Q: The target is a bacterial CoA-binding domain-containing protein: MSEWTELVVDDDAGLRAILRTAKSVAVIGAKIGAHEPAYYVPAYLAARGYQIYPVNPKLVGETIHGVRVVVSLAELAGAVDVIEVFRRPQFLPGHASEILGLRWRPQAVWFQLGIRNDAAAEALARAGIKVVQDRCMMPEHRRLLGAA

The starting minibinder is: RVLDGLSEEERLDLLVGFHEWLMRNPRPKEIHVNIFLAQDAPWPGNPASEEEAEELEEEAEEADARSDEVLEELLREFLRDEARRGRR

In silico complex, binder last:
């Protein structure tokens, strides 16, 4: 088994470790509509104490979860612990390249529910970044860190 | 709409239950992707023509409307299922 495959996280211990240790989350593809998962999932996380940094070039000028939207990850003032991705699977290799070009590294990159791209996940994992695919941070947080 | 009239706390609590229900009740991936759709807008480093950008914006608006309808239908299904089980 190659070492990088262990960084593609799909077990409860690994998921809990990411959620417990993370304090900041950048949200690629953030949305402003309260009925949209790319809004209300980060809203749930913000209510649980995570600092949310919304990223969406179409929403520059907006403020979401009390934070001004930035056009790209490079515009963030500093490193974040988790990069949460609400983008269609075909765009994930481009985001992986973007992440690998940053001056800092996240602890983990989390592709949301219904979003999977094994090539992007492998590229990130080979660079030492944990990857979660096809899971929603919101119910996983409640399940793993909430009352059992 | 199911979410209208709820406080922020009530809305988040209902949506957590809804997503837990989705995990218990498998759905085709296409339905989950529709719920979690991200915009397909041009991203920095991938320039598009002004015409292409306008077309993508129109497609995003239509996709957003479709996603709202799917979400509402699924939320109503979730609530009907919860009522049969005696949940609030």
């Amino acid at each position: 088994m190659s070492e990088w495959t262990e960084l593609v996280v799909d077990d409860d211990a690994g998921l809990r470790a990411i959620l417990r240790t993370a304090k900041s989350v950048a949200v690629i593809g953030a949305k402003i509509g309260a009925h949209e998962p790319a809004y209300y999932v980060p809203a749930y996380l913000a209510a649980r104490g995570y600092q949310i940094y919304p990223v969406n070039p179409k929403l520059v000028g907006e403020t979401i979860h009390g934070v001004r939207v930035v056009v790209s990850l490079a515009e963030l003032a500093g490193a974040v612990d988790v990069i949460e991705v609400f983008r269609r699977p075909q765009f994930l290799p481009g985001h992986a390249s973007e992440i690998l070009g940053l001056r800092w590294r996240p602890q983990a990159v989390w592709f949301q529910l219904g979003i999977r791209n094994d090539a992007a996940a492998e590229a990130l994992a080979r660079a030492g970044i944990k990857v979660v695919q096809d899971r929603c941070m919101m119910p996983e947080h409640r399940r793993l860190l909430g009352a059992a | 709409r199911v979410l209208d009239g709820l406080s922020e706390e009530e809305r988040l609590d209902l949506l957590v239950g809804f997503h837990e229900w989705l995990m218990r009740n498998p759905r085709p991936k296409e339905i989950h992707v529709n719920i979690f759709l991200a915009q397909d807008a041009p991203w920095p480093g991938n320039p598009a023509s002004e015409e292409e950008a306008e077309e993508l914006e129109e497609e995003a608006e239509e996709a957003d409307a479709r996603s709202d309808e799917v979400l509402e239908e699924l939320l109503r299904e979730f609530l009907r299922d919860e009522a049969r089980r005696g949940r609030r």

A: All structures and binding outcomes here are computed, and none has been measured.

Q: If Phe36Asn is made in the binder's second helix, would you call the result stronger or weaker?

A: Neither; it is predicted to be comparable. Phe36 rests against target Pro37, Phe86 and Leu113. Asparagine keeps Pro37 and hydrogen-bonds to the Leu113 backbone, while binder Leu37 picks up Phe86, which may offset the missing ring. The starting design remains the parent, the best so far, on which the next edit is made.

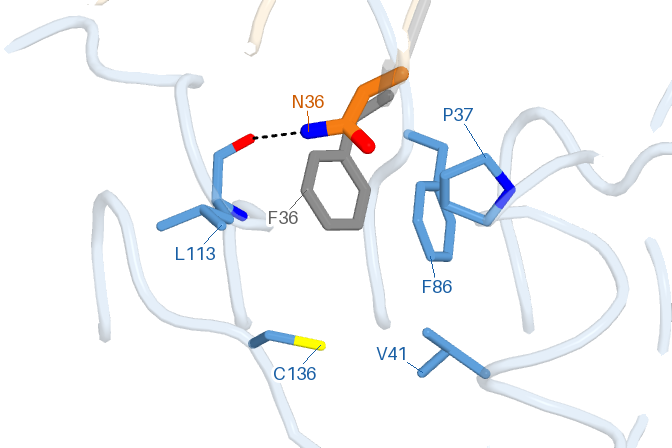
Phe36Asn, with the old side chain gray, the new one orange, and target residues including Pro37, Phe86 and Leu113 blue. These views use one predicted model apiece and draw its polar contacts as dashes; the discussion ignores those that don't recur across predictions.

Q: How's binding affected by Leu15Phe, in the first helix?

A: It isn't, really, in the prediction. Both side chains lie against target Tyr40, and phenylalanine also reaches Met138. Elsewhere, binder Asp40 gains a salt bridge to target Arg87. A larger hydrophobic group seems to fit without adding much, so Leu15 stays.

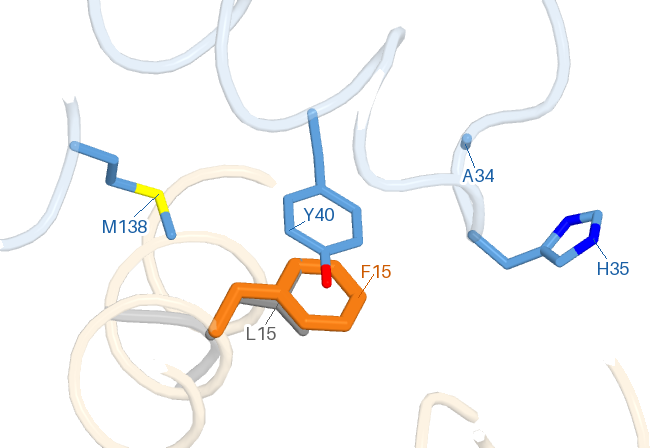
Leu15Phe beside target Ala34, His35, Tyr40 and Met138.

Q: Does Arg11Tyr, also in the first helix, reduce binding?

A: Yes, it reduces predicted binding. Arg11 only grazes target Ala34, yet the mutant cannot be placed reliably on the target. So faint a contact does not explain the drop. The parent keeps arginine.

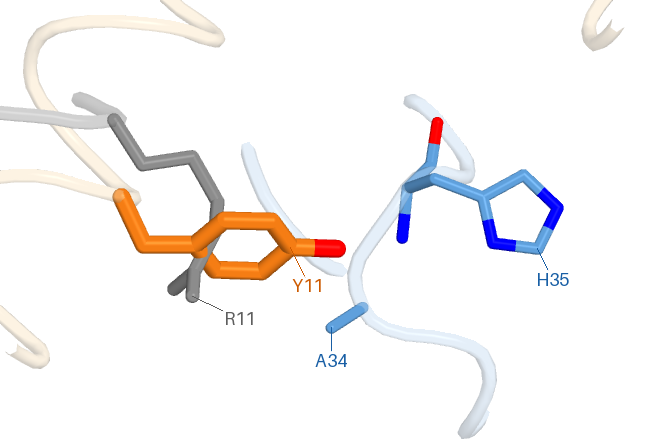
Arg11Tyr near target Ala34 and His35.

Q: Is Asp13Asn, in the same helix, predicted to be the better binder?

A: No, it is predicted to be comparable. Aspartate only brushes target Arg142, and neutral asparagine finds no lasting partner. The charge appears to contribute little in this parent, which is unchanged.

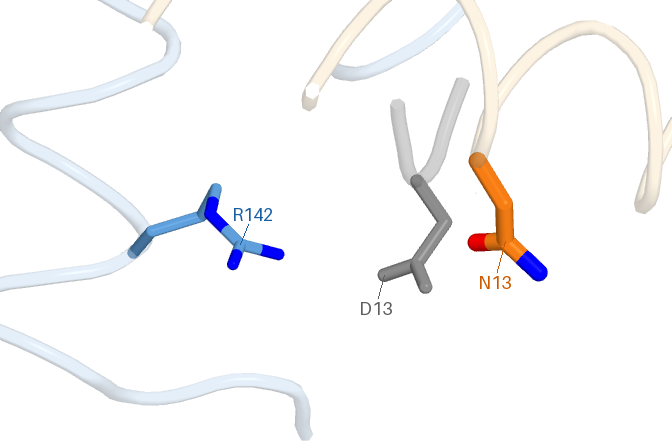
Asp13Asn with target Arg142.

Q: Is it true that Leu37Met, in the second helix, would leave binding unaffected?

A: Yes, predicted binding is essentially unaffected. Leu37 touches target Arg88 and makes a backbone hydrogen bond with Lys31. Methionine keeps Arg88, loses that bond and reaches Ile115, while binder Val16 leaves target Tyr44. It looks like an even trade, and the edit is not kept.

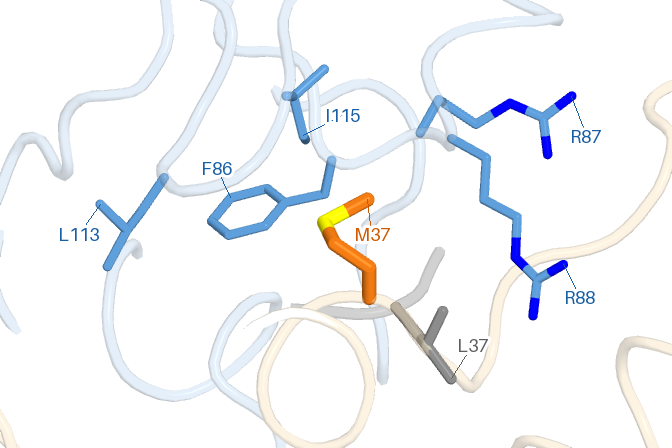
Leu37Met among target Phe86, Arg88, Leu113 and Ile115.

Q: Is the Ile35Arg mutant, changed in that same helix, a weaker or stronger partner?

A: Weaker, the prediction suggests. Ile35 sits against target Pro37, whereas the mutant has no dependable bound arrangement. A long, charged side chain plausibly suits the nonpolar proline ring poorly, though there are no new contacts to check this against. Ile35 stays.

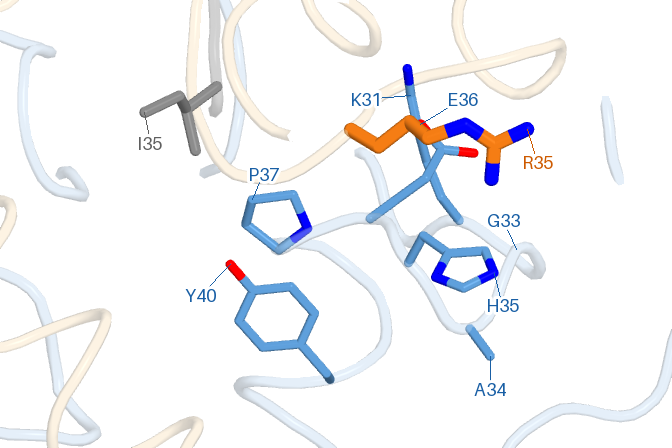
Ile35Arg laid onto the parent's pose, near target Lys31, His35, Glu36 and Pro37.

Q: Would you call Leu15Arg, back in the first helix, a stronger or weaker binder?

A: Weaker, as modelled. Leucine covers target Tyr40, and with arginine the binder's placement becomes uncertain. Since phenylalanine is tolerated here, charge is a likelier problem than size. The edit is dropped.

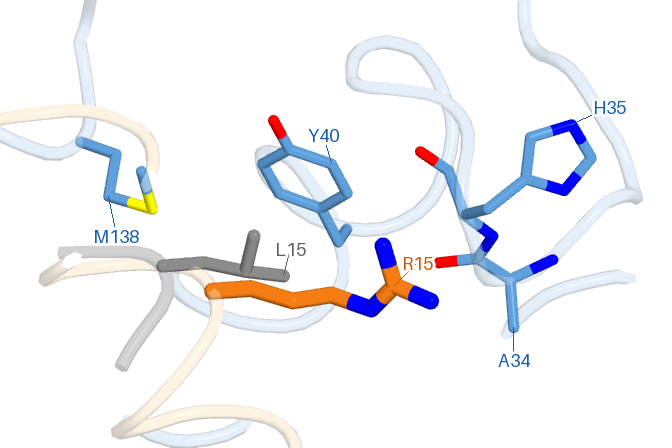
Leu15Arg with target Ala34, His35, Tyr40 and Met138.

Q: How's binding affected by Trp43Tyr, in the loop after the second helix?

A: Hardly at all, by prediction. Trp43 nestles among target Ile28, Val55, Asn56, Pro57, Arg87 and His95. Tyrosine gives up Asn56 and Arg87 but adds Ser72. Meanwhile binder Leu15 gains target His35, and binder Val16 loses target Tyr44. Either aromatic ring seems to serve this pocket, and the parent keeps tryptophan.

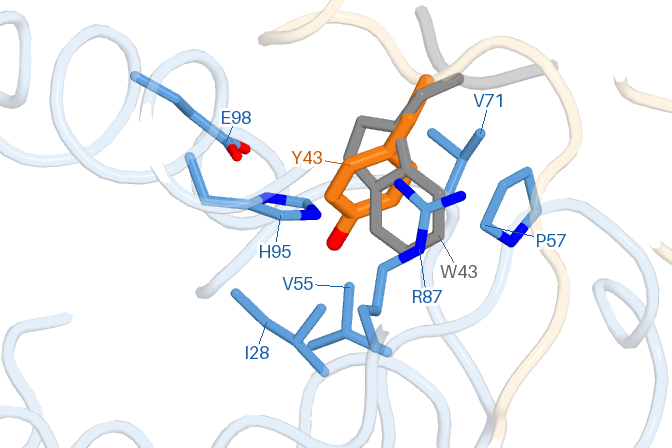
Trp43Tyr among target Ile28, Val55, Pro57, Arg87 and His95.

Q: Does Asp40Glu, in that loop, reduce binding?

A: No, predicted binding holds. Asp40 forms a salt bridge with target Arg88 and touches Phe91. The longer glutamate pairs with target Lys31 instead and leans on Arg87, while binder Asp64 loses its own bridge to Lys31. The charge pairs seem to be reshuffled without net gain, so Asp40 stays.

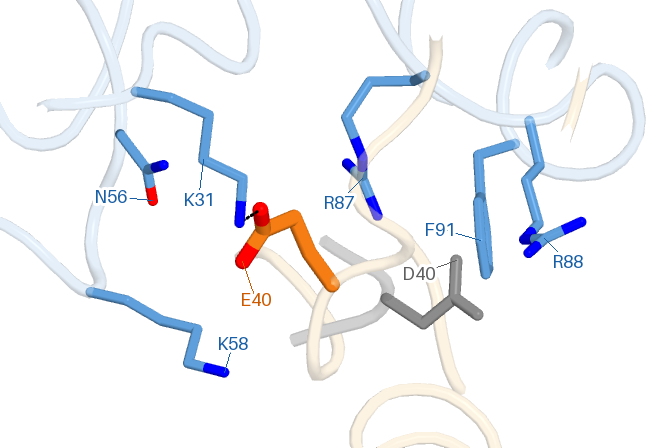
Asp40Glu near target Lys31, Arg87, Arg88 and Phe91.

Q: Is Asn46Asp, farther along the loop, predicted to be the better binder?

A: Yes, it is predicted to be better. Asparagine has no stable partner, but aspartate forms a salt bridge with target Arg87 and lies against Phe91. Binder Asp40 also engages Arg87, although binder Asp64 loses its bridge to target Lys31. Adding negative charge with little change of shape probably suits this arginine-bearing target loop. This mutant becomes the parent.

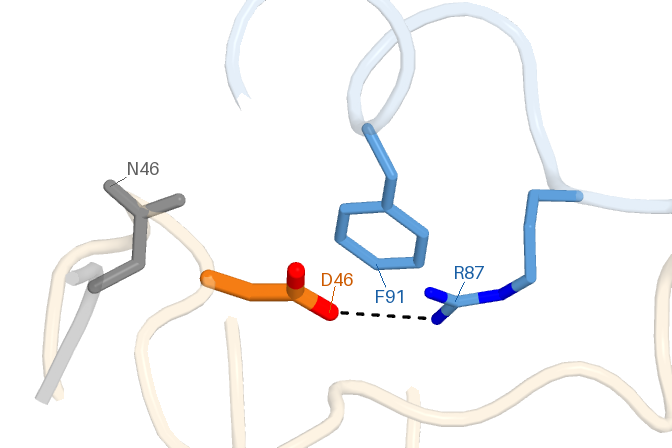
Asn46Asp with target Arg87 and Phe91, the old binder laid onto the new pose.

Q: Is it true that Met23Asn, in the first helix, would leave binding unaffected?

A: No, binding is predicted to rise. Methionine contacts target Leu113 and Pro139, while the shorter, polar asparagine only skims Pro139 and Glu140. Binder Arg11 and Leu12 gain target Ala34 and Tyr44 respectively, but other contacts go, including the salt bridge from binder Glu59 to target Arg88. The helix may settle differently, though the contacts do not clearly explain the gain. The edit joins Asn46Asp in the parent.

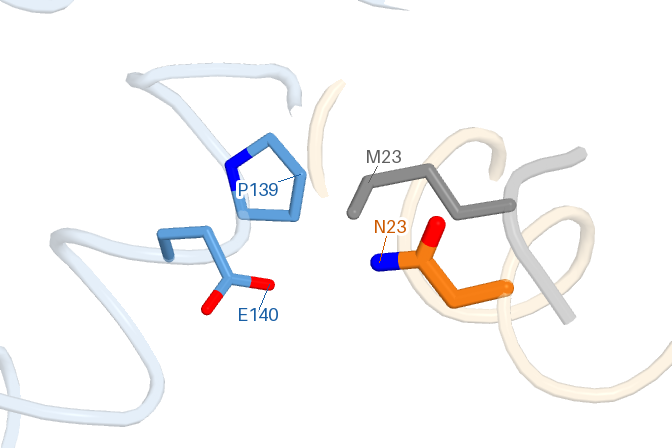
Met23Asn with target Pro139 and Glu140, the old binder laid onto the new pose.

Q: Does Leu3Phe, in the loop at the binder's N-terminus, make a weaker or stronger partner?

A: Weaker, it appears from the prediction. Leucine rests on target His35, while phenylalanine holds no consistent contact. Binder Arg11 and Leu12 also come away from target Ala34 and Tyr40. The bulkier ring may unsettle this end of the interface, despite new salt bridges elsewhere. Leu3 stays.

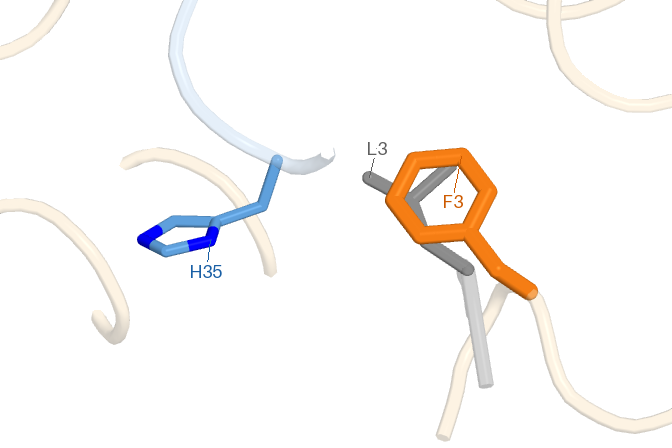
Leu3Phe beside target His35.

Q: If Arg11Leu is made in the first helix, is the result stronger or weaker?

A: Weaker, as computed. In this parent Arg11 lies against target Ala34, which leucine scarcely reaches. Binder Leu12 loses target Tyr40, though binder Leu37 gains target Phe86. With tyrosine also faring worse, arginine's length or charge may matter here, and it is retained.

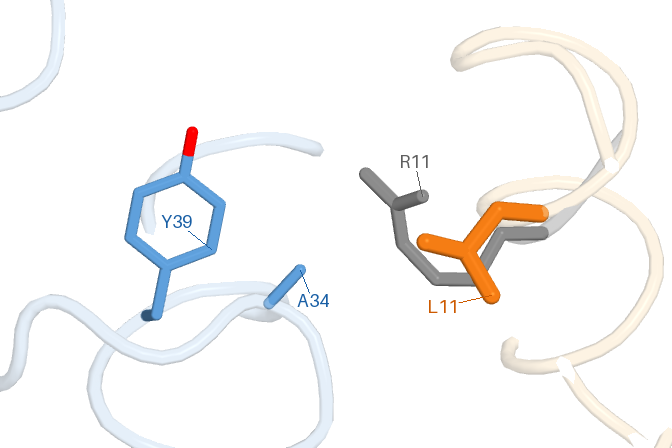
Arg11Leu near target Ala34 and Tyr39.

Q: How's binding affected by His32Phe, in the second helix?

A: Positively, and the predicted gain is large. Histidine touches target Leu113 alone, while phenylalanine spans Leu113 and Pro37. Binder Lys29 and Val33 also close onto Leu113, and Lys29 forms a salt bridge with target Asp134. Binder Leu3, Arg11 and Phe36 lose target His35, Ala34 and Leu113 respectively. A nonpolar ring likely matches this hydrophobic patch better than polar histidine does. The edit is carried into the parent.

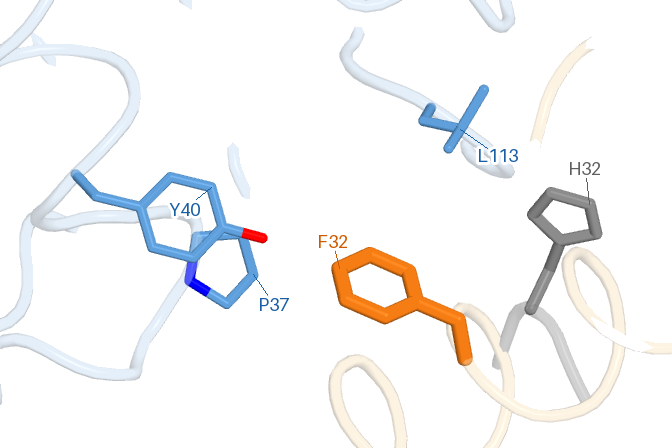
His32Phe among target Pro37, Tyr40 and Leu113.

Q: Does Phe36Ile, one turn along, reduce binding?

A: No, binding is expected to hold. Phe36 now meets target His35 and Pro37. Isoleucine keeps only Pro37, and binder Asp68 and Leu71 also let go of His35. As with asparagine earlier, the ring seems dispensable. The parent is unchanged.

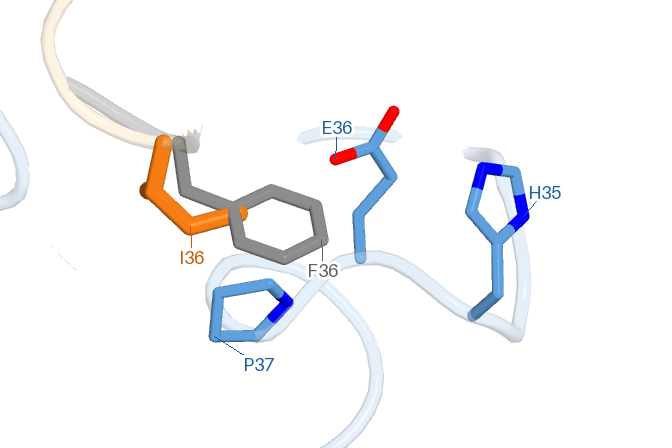
Phe36Ile beside target His35, Glu36 and Pro37.

Q: Is Glu57Asp, in the third helix, predicted to be the better binder?

A: No, the prediction is about the same. Glutamate forms a salt bridge with target Lys58, which the shorter aspartate hardly reaches. That bridge apparently counts for little, as is common for surface charge pairs. Glu57 stays.

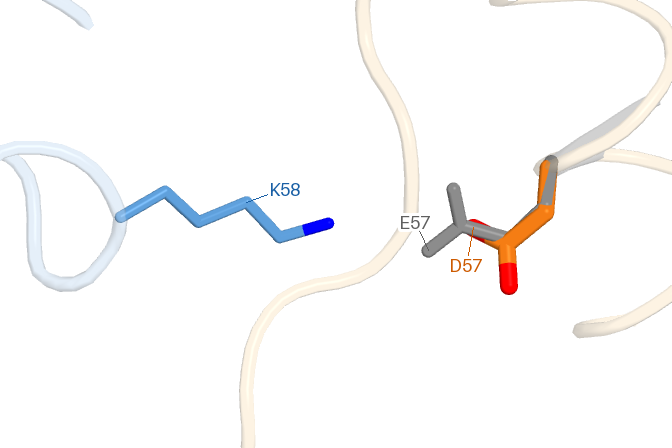
Glu57Asp with target Lys58.

Q: Is it true that Leu12Ile, in the first helix, would leave binding unaffected?

A: Yes, essentially, as modelled. Leucine touches target Tyr40, Ala43 and Tyr44, and isoleucine, which branches nearer the backbone, retains only Tyr44. Binder Val16 loses Tyr44, and binder Glu20 loses its bridge to target Arg142. Binder Leu15 gains target Met138, perhaps compensating. The edit is not kept.

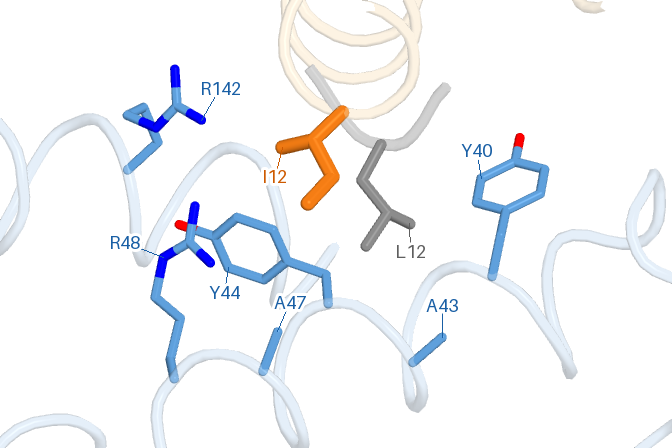
Leu12Ile near target Tyr40, Ala43, Tyr44 and Ala47.

Q: Is Leu12Pro a weaker or stronger partner?

A: Apparently neither, going by the prediction. Proline gives up leucine's packing and just grazes target Tyr44. Again binder Leu15 gains target Met138 and binder Glu20 loses its salt bridge. Proline often disrupts helices, but may be tolerated this near the start of one. The parent keeps leucine.

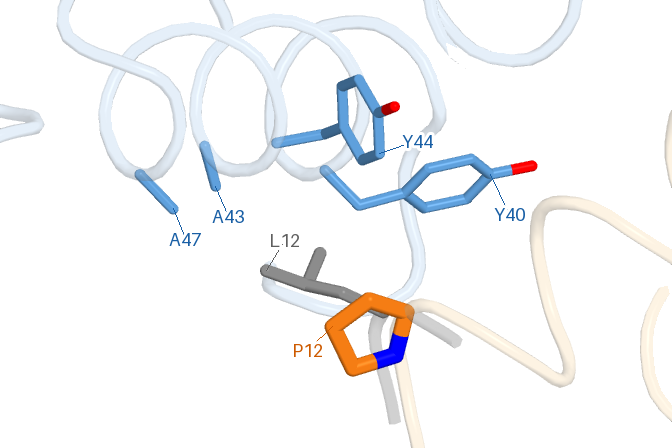
Leu12Pro with target Tyr40, Ala43, Tyr44 and Ala47.

Q: Would you call Glu20Trp, later in that helix, a stronger or weaker binder?

A: Neither; predicted binding is comparable to before. Glutamate's salt bridge with target Arg142 gives way to tryptophan lying against Pro139. Nonpolar contact may substitute for the charge pair, and Glu20 stays.

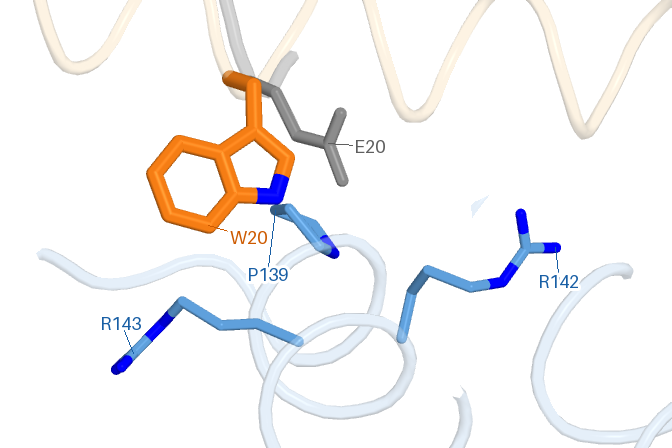
Glu20Trp near target Pro139, Arg142 and Arg143.

Q: Which design is best overall?

A: Met23Asn+His32Phe+Asn46Asp, which has a confidently modelled interface and is predicted to bind far better than the start: RVLDGLSEEERLDLLVGFHEWLNRNPRPKEIFVNIFLAQDAPWPGDPASEEEAEELEEEAEEADARSDEVLEELLREFLRDEARRGRR

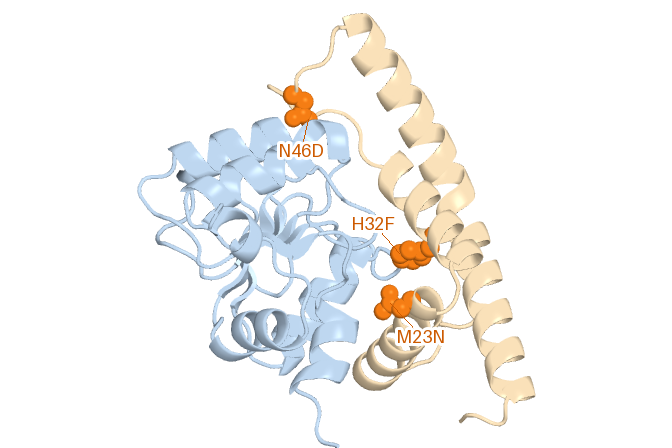
The whole final complex, with the target pale blue, the binder pale orange, and Met23Asn+His32Phe+Asn46Asp as orange spheres.

Q: What does this target want from a binder?

A: The predictions favor nonpolar cover for target Pro37 and Leu113, above all from binder Phe32, supported by Val33 and Lys29. They also favor acidic side chains at binder positions 40 and 46, facing target Arg87 and Arg88. Between them, an aromatic ring at 43, tryptophan or tyrosine, fills the pocket around target Ile28, Pro57 and His95.

On the first helix, binder Leu15, Val16 and His19 cover the surface around target Tyr40 and Met138. Position 15 appears to need a hydrophobic group, while the other two are untested. Asparagine is preferred to methionine at 23, for unclear reasons.

The predictions argue against arginine at binder positions 15 and 35, phenylalanine at 3, and tyrosine or leucine at 11, even though 3, 11 and 35 make no steady contact in the final complex. Positions 12, 13, 20, 36, 37 and 57 tolerate the edits tried, so a visible contact alone does not show that a side chain is needed.